The binder covered a helical surface of a hemerythrin domain-containing protein from Amaricoccus sp., where charged side chains lay beside aromatic and aliphatic ones. All structures were modelled, so every effect on binding described here is a prediction and not a measurement.

Target sequence: MPVRRLDHQGAGATSIERLDEVSSEALIGLALAQHAAFRETLPRLIGLAREVEATTPDRADAPRGIADLLAELAASQEEHMLREEYCIFPLMQDGPSPRLSAGIAVMSAEHDDNIQFLMRMAQLSGGYRAPAGASEIWVALCIGLERLADDLVAHIYAEERVLFPRYAQQA

Starting binder, an 82-residue minibinder: SEELERLYEEAKEIIEEKLEEVRDEDDPDEVKRILYELLEKLKDEYEKRIGPALIPVLMFEIVPLVMEALKIWAGWLAERRR

Here is the predicted structure of the unmutated complex.
Amino acid sequence: MPVRRLDHQGAGATSIERLDEVSSEALIGLALAQHAAFRETLPRLIGLAREVEATTPDRADAPRGIADLLAELAASQEEHMLREEYCIFPLMQDGPSPRLSAGIAVMSAEHDDNIQFLMRMAQLSGGYRAPAGASEIWVALCIGLERLADDLVAHIYAEERVLFPRYAQQA
Amino acid sequence: SEELERLYEEAKEIIEEKLEEVRDEDDPDEVKRILYELLEKLKDEYEKRIGPALIPVLMFEIVPLVMEALKIWAGWLAERRR
Repeated sequence: MPVRRLDHQGAGATSIERLDEVSSEALIGLALAQHAAFRETLPRLIGLAREVEATTPDRADAPRGIADLLAELAASQEEHMLREEYCIFPLMQDGPSPRLSAGIAVMSAEHDDNIQFLMRMAQLSGGYRAPAGASEIWVALCIGLERLADDLVAHIYAEERVLFPRYAQQA
Repeated sequence: SEELERLYEEAKEIIEEKLEEVRDEDDPDEVKRILYELLEKLKDEYEKRIGPALIPVLMFEIVPLVMEALKIWAGWLAERRR
């Protein structure tokens, strides 16, 4: 069994092998903590992205469109998280069911949409790397975008590959 | 499901009414607070009518209505600011 160092935890640090030993209750708790972090992080990154855009009007490699993309992600992610919190996670307390399976299918489709947002985010940010000579706020934006992407991928992976399969059921 | 459809339509009307009440509010945090409080209130009230087993099913459909209301309000704010 591979062993990971637990020197500092960010969202997405936990390996899949360790997640499959975690209870569904604990996974839901982790998801709720990740939801809180997304709610805090996304508005901050939107603001930072708008500042970078305002201070780099002449740069061909500037991440134009990132702020609007993040705003789209924030709105869709909020709806997604509310549905999980108000519907999916409560239904899980009653075990597998056709209604839960239908809800999970919608959540999975929304996860595919989130992957598309991440691909566009990577394209617009030059792979989350600020160019040589970039301002401090541009560097901070790229670091924040990469962390957001890592955290969202880890969140989706835990749900798609660990949590949701425990409730798989045919209608 | 006739009951769920009826509660959905009732919730839609209540949310639309609340949206009009906050039309002139300029603070996004205040509008979010108001609409999310409404969402929780609807959950609590409808749970009394249909019980805890069915409330998640209804809430799955109501959440998008609240998000659409926020989107509409944001459009009104953007028009006011140009």

The binder's second helix met target E78 and Y86, while its third ran from E78 and E79, past R83 and C87, to R99 and M107. Each step made replacements in the template, the best design up to that point.

## Step 1: F60Q

With F60Q, the modelled interface deteriorated sharply. F60 had packed against target R83, C87, I88, G103, V106 and M107, with a backbone hydrogen bond to R83. The variant had no reliable pose, probably because a polar amide could not replace the ring in this largely nonpolar pocket.

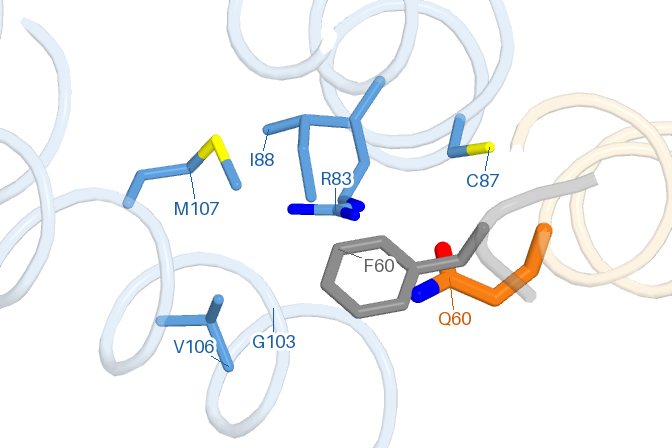
F60Q beside target R83, C87, I88 and M107, with the old side chain gray, the new one orange and target residues blue. These views use one predicted model apiece and draw its polar contacts as dashes; the text follows the consensus of the predictions, so the two can differ.

## Step 2: M67A

M67A ranked worse. Methionine had lain against target E78 and E79, and alanine was presumably too short to cover them. The binder could no longer be placed with confidence.

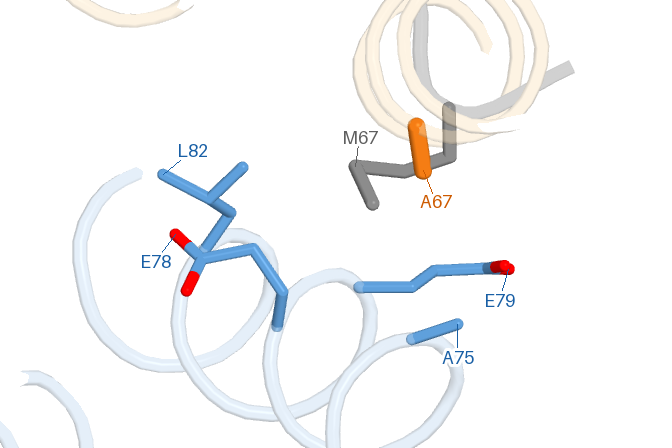
M67A beside target E78 and E79.

## Step 3: L39I and P56N

Together, L39I and P56N were predicted to be severely damaging. L39 had touched target Y86, and P56 had rested on C87, P90 and L91. No dependable pose emerged. Either the altered branching at 39 or the polar group at 56 could have spoiled the packing.

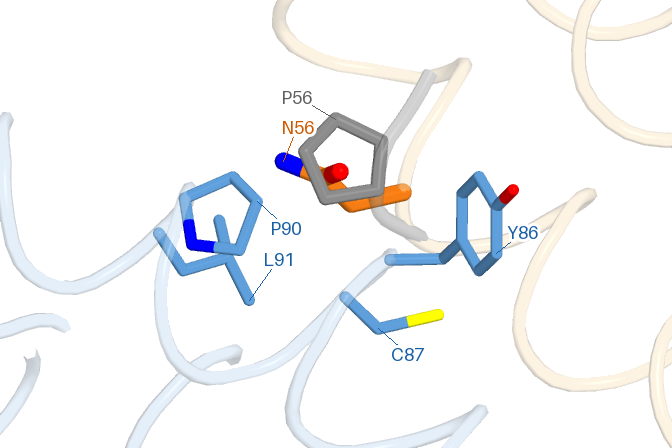
P56N beside target C87, P90 and L91.

## Step 4: V63D

Predicted affinity was far lower with V63D. Valine had sat among target E79, L82, R83 and Y86, and the variant's placement was uncertain. Burying a carboxylate near L82 and the acidic E79 was probably costly, despite the nearby arginine.

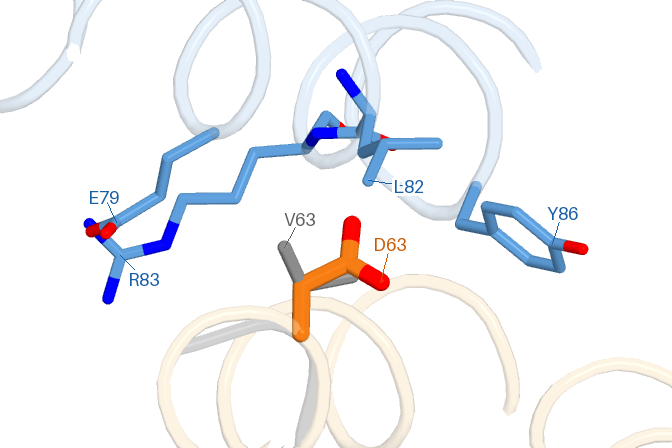
V63D, with the designs superimposed, beside target E79, L82, R83 and Y86.

## Step 5: L39H

L39H made the modelled interaction much weaker and left the pose unresolved. Leucine's contact with the ring of target Y86 apparently called for a nonpolar shape that the flat, more polar imidazole could not supply.

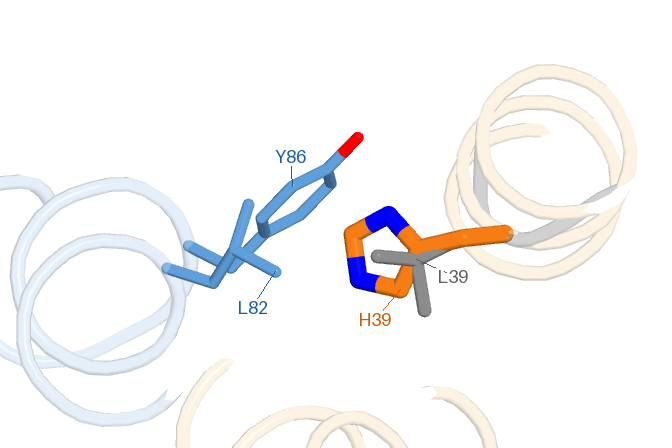
L39H, with the designs superimposed, beside target L82 and Y86.

## Step 6: L4F and Y36Q

The pair L4F and Y36Q ranked far worse. Y36 had packed against target E78 and hydrogen-bonded to it, whereas L4, in the first helix, had no stable target contact. Losing the tyrosine may explain why no convincing pose was found, but phenylalanine could also have disturbed the binder's fold.

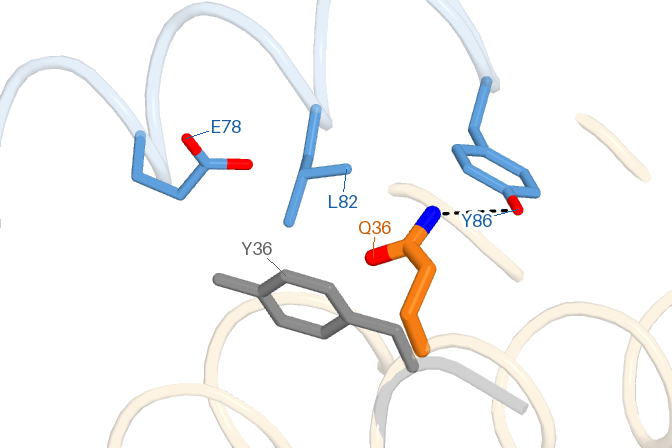
Y36Q beside target E78, L82 and Y86.

## Step 7: K43H

The modelled interface improved greatly with K43H, which became the template. Histidine packed against target Y86, as lysine had, and a compact ring may suit that aromatic neighbour better than a flexible charged chain. The contacts did not explain the size of the gain, however: binder E40 lost its hydrogen bond to Y86, and binder V63 its packing there.

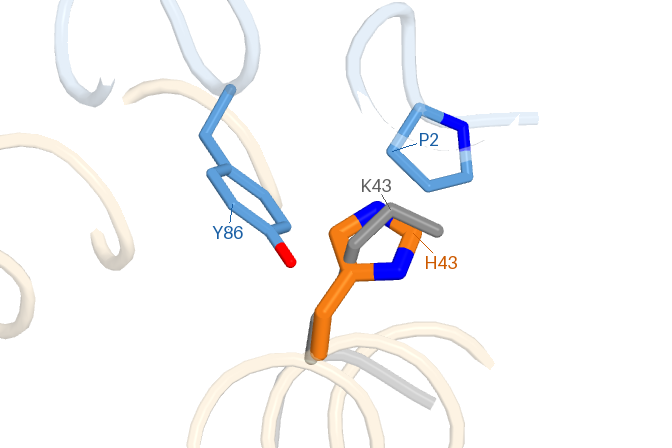
K43H beside target P2 and Y86.

## Step 8: F60W

F60W was predicted to be advantageous and was carried forward. Tryptophan kept the backbone hydrogen bond to target R83 and the packing against R83, C87, G103, V106 and M107. It also reached I88, which phenylalanine no longer touched in the template, suggesting that the larger ring filled the pocket more completely.

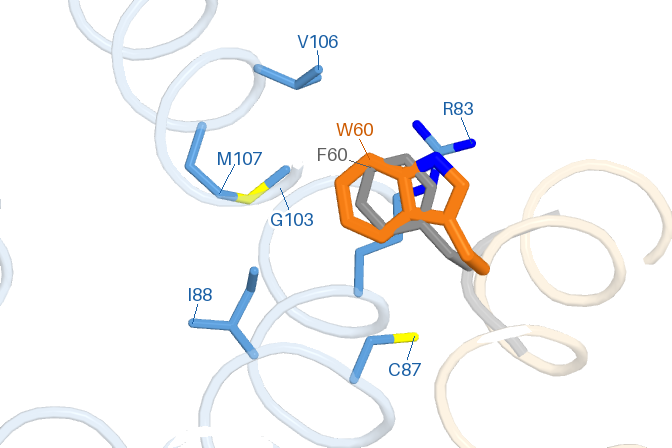
F60W beside target R83, C87, I88, G103, V106 and M107.

## Step 9: M67R

With M67R, predicted affinity fell steeply. Arginine packed against target E79 and formed a salt bridge with it, but lost methionine's contact with E78. An exposed ion pair competes with water, and this one apparently could not repay the lost nonpolar packing.

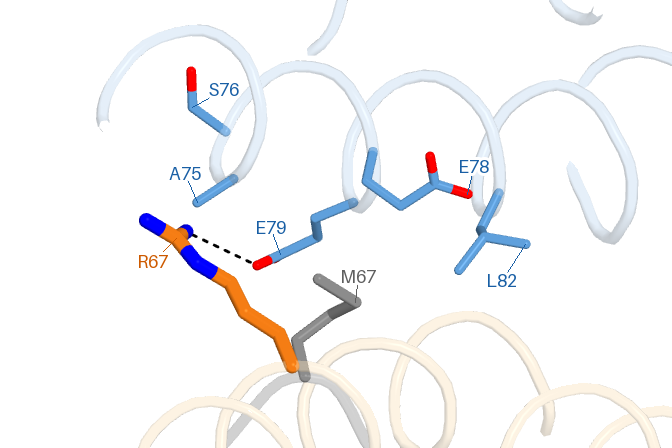
M67R beside target E78 and E79.

## Step 10: E40R and W60Y

Combining E40R with W60Y weakened the modelled interaction greatly. Position 40 only grazed target Y86, before and after. Tyrosine at 60 held on to R83 and C87 but lost I88, G103, V106 and M107, while binder V63 and P64 parted from target E79. A poorly filled pocket was the likelier cause, though the replacements were not separated.

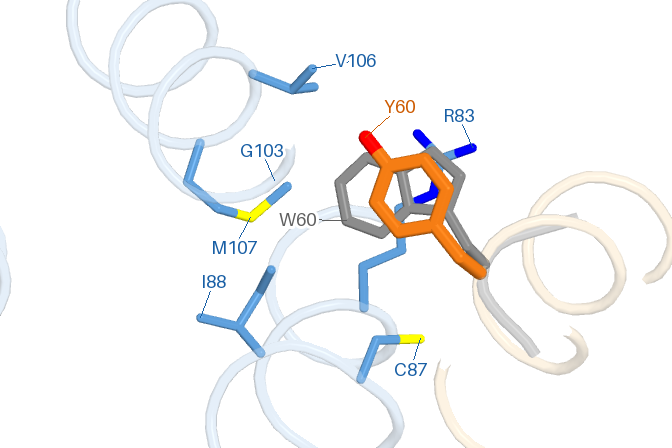
W60Y beside target R83, C87, I88 and M107.

## Step 11: V63A

V63A ranked far below the template. Valine had packed against target E79, L82 and R83, whereas alanine merely brushed L82. The smaller side chain probably left a gap in the middle of the interface.

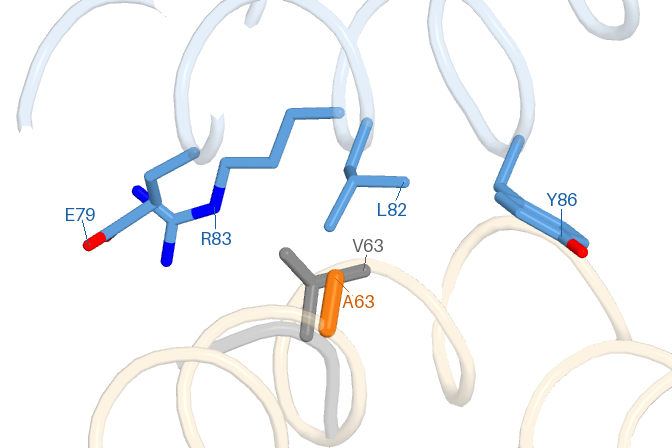
V63A beside target E79, L82 and R83.

## Step 12: L54E and V63I

The modelled interaction grew stronger with L54E and V63I, and both entered the template. Leucine at 54 had made no lasting target contact, but glutamate formed a salt bridge with R99. Isoleucine kept valine's contacts with target E79, L82 and R83 and extended to Y86. Either the charge pairing or the fuller packing, or both, could have supplied the gain.

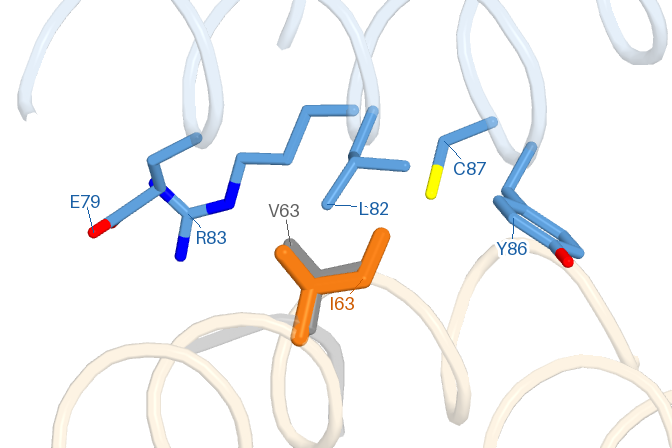
V63I beside target E79, L82, R83 and Y86.

## Step 13: M59R

M59R caused a large deterioration in the modelled interface. Methionine had packed against target Y86, but arginine paired with target D112 in a different binding pose. The new salt bridge thus came at the expense of the original arrangement, which may have needed an uncharged side chain here.

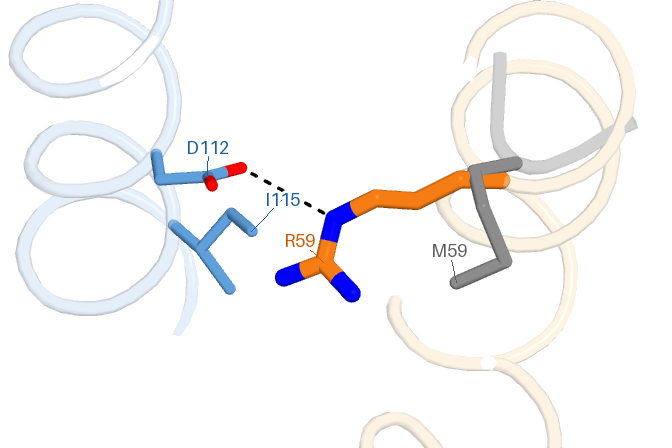
M59R, with the designs superimposed, beside target D112 and I115.

## Step 14: E40F and W60Q

E40F with W60Q was predicted to be highly damaging, and no trustworthy pose remained. E40 had scarcely met target Y86, while W60 had filled the pocket between R83 and M107. Glutamine at 60 had been damaging alone in step 1, so it could plausibly account for this result too.

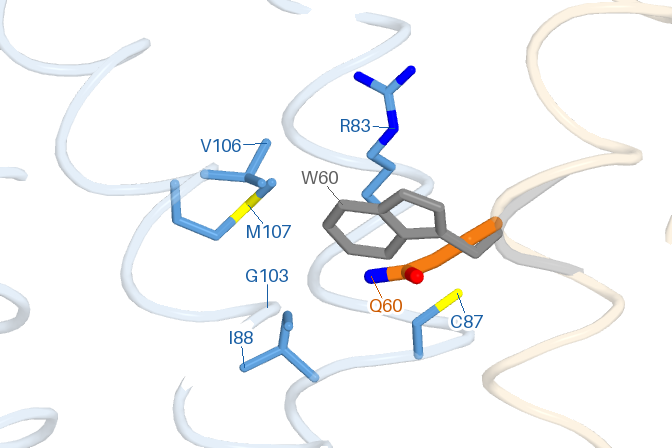
W60Q beside target R83, C87, I88 and M107.

## Step 15: M67I

M67I was predicted to be tolerated, ranking about level with the template, which kept methionine. Isoleucine preserved the packing against target E78 and E79, consistent with a need for nonpolar bulk. Binder Y36 gained a hydrogen bond to target E78 and contact with L82, without evident benefit.

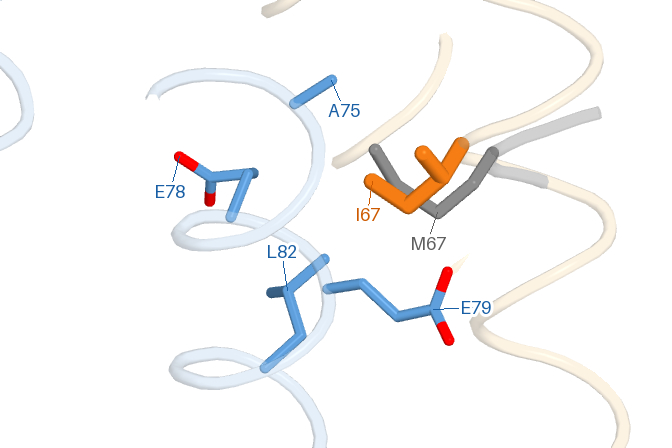
M67I beside target E78 and E79.

## Step 16: H43V and W60Y

Predicted affinity was much lower with H43V and W60Y. Valine still touched target Y86, but tyrosine again retained only R83 and C87 from the pocket. Binder L39 lost target L82, while binder Y36 gained it and hydrogen-bonded to E78. The recurring pocket loss implicated tyrosine, perhaps because its hydroxyl suited nonpolar surroundings poorly, though removing histidine may also have mattered.

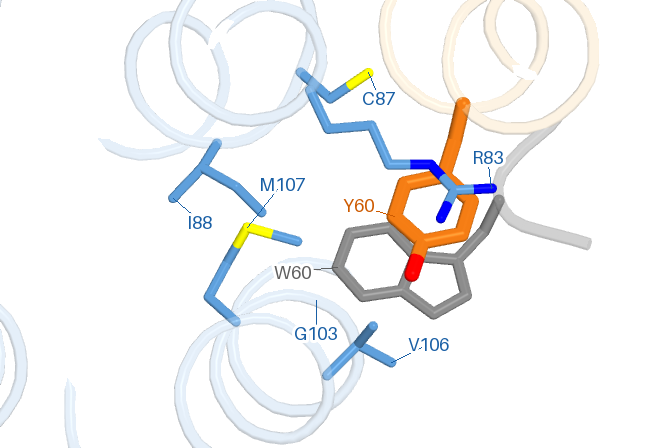
W60Y beside target R83, C87, I88 and M107.

## What the predictions favor

The best design carried K43H, L54E, F60W and V63I. It ranked far better than the start and had a confidently predicted interface.

Final sequence: SEELERLYEEAKEIIEEKLEEVRDEDDPDEVKRILYELLEKLHDEYEKRIGPAEIPVLMWEIIPLVMEALKIWAGWLAERRR

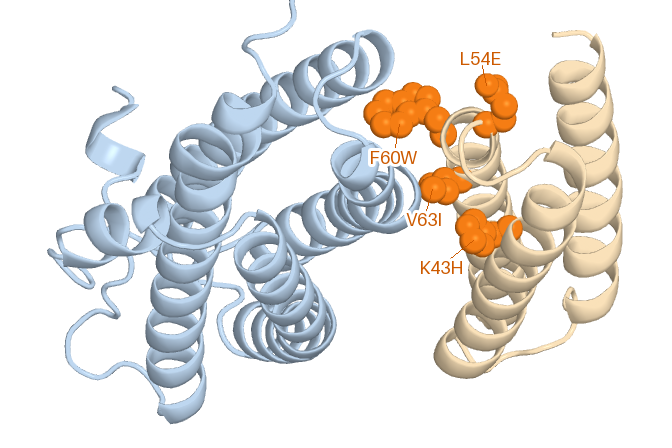
The final complex, with the target pale blue, the binder pale orange and the side chains that differ from the start as orange spheres.

The predictions favor an interface carried by nonpolar side chains on the binder's third helix. Position 60 needs a large aromatic, preferably tryptophan, reaching target I88, G103, V106 and M107. Position 63 suits valine or isoleucine against target L82 and R83, and position 67 methionine or isoleucine across E78 and E79. Around target Y86, the models favor histidine at 43, leucine at 39 and methionine at 59. Binder Y36, P56 and E54, the last paired with target R99, are reasonable to keep, although none was tested alone.

The changes to avoid are glutamine and probably tyrosine at 60, alanine at 63 or 67, histidine at 39, and charges in place of packing residues, such as aspartate at 63 or arginine at 59 or 67. In these models, a salt bridge did not compensate for the nonpolar contact it displaced.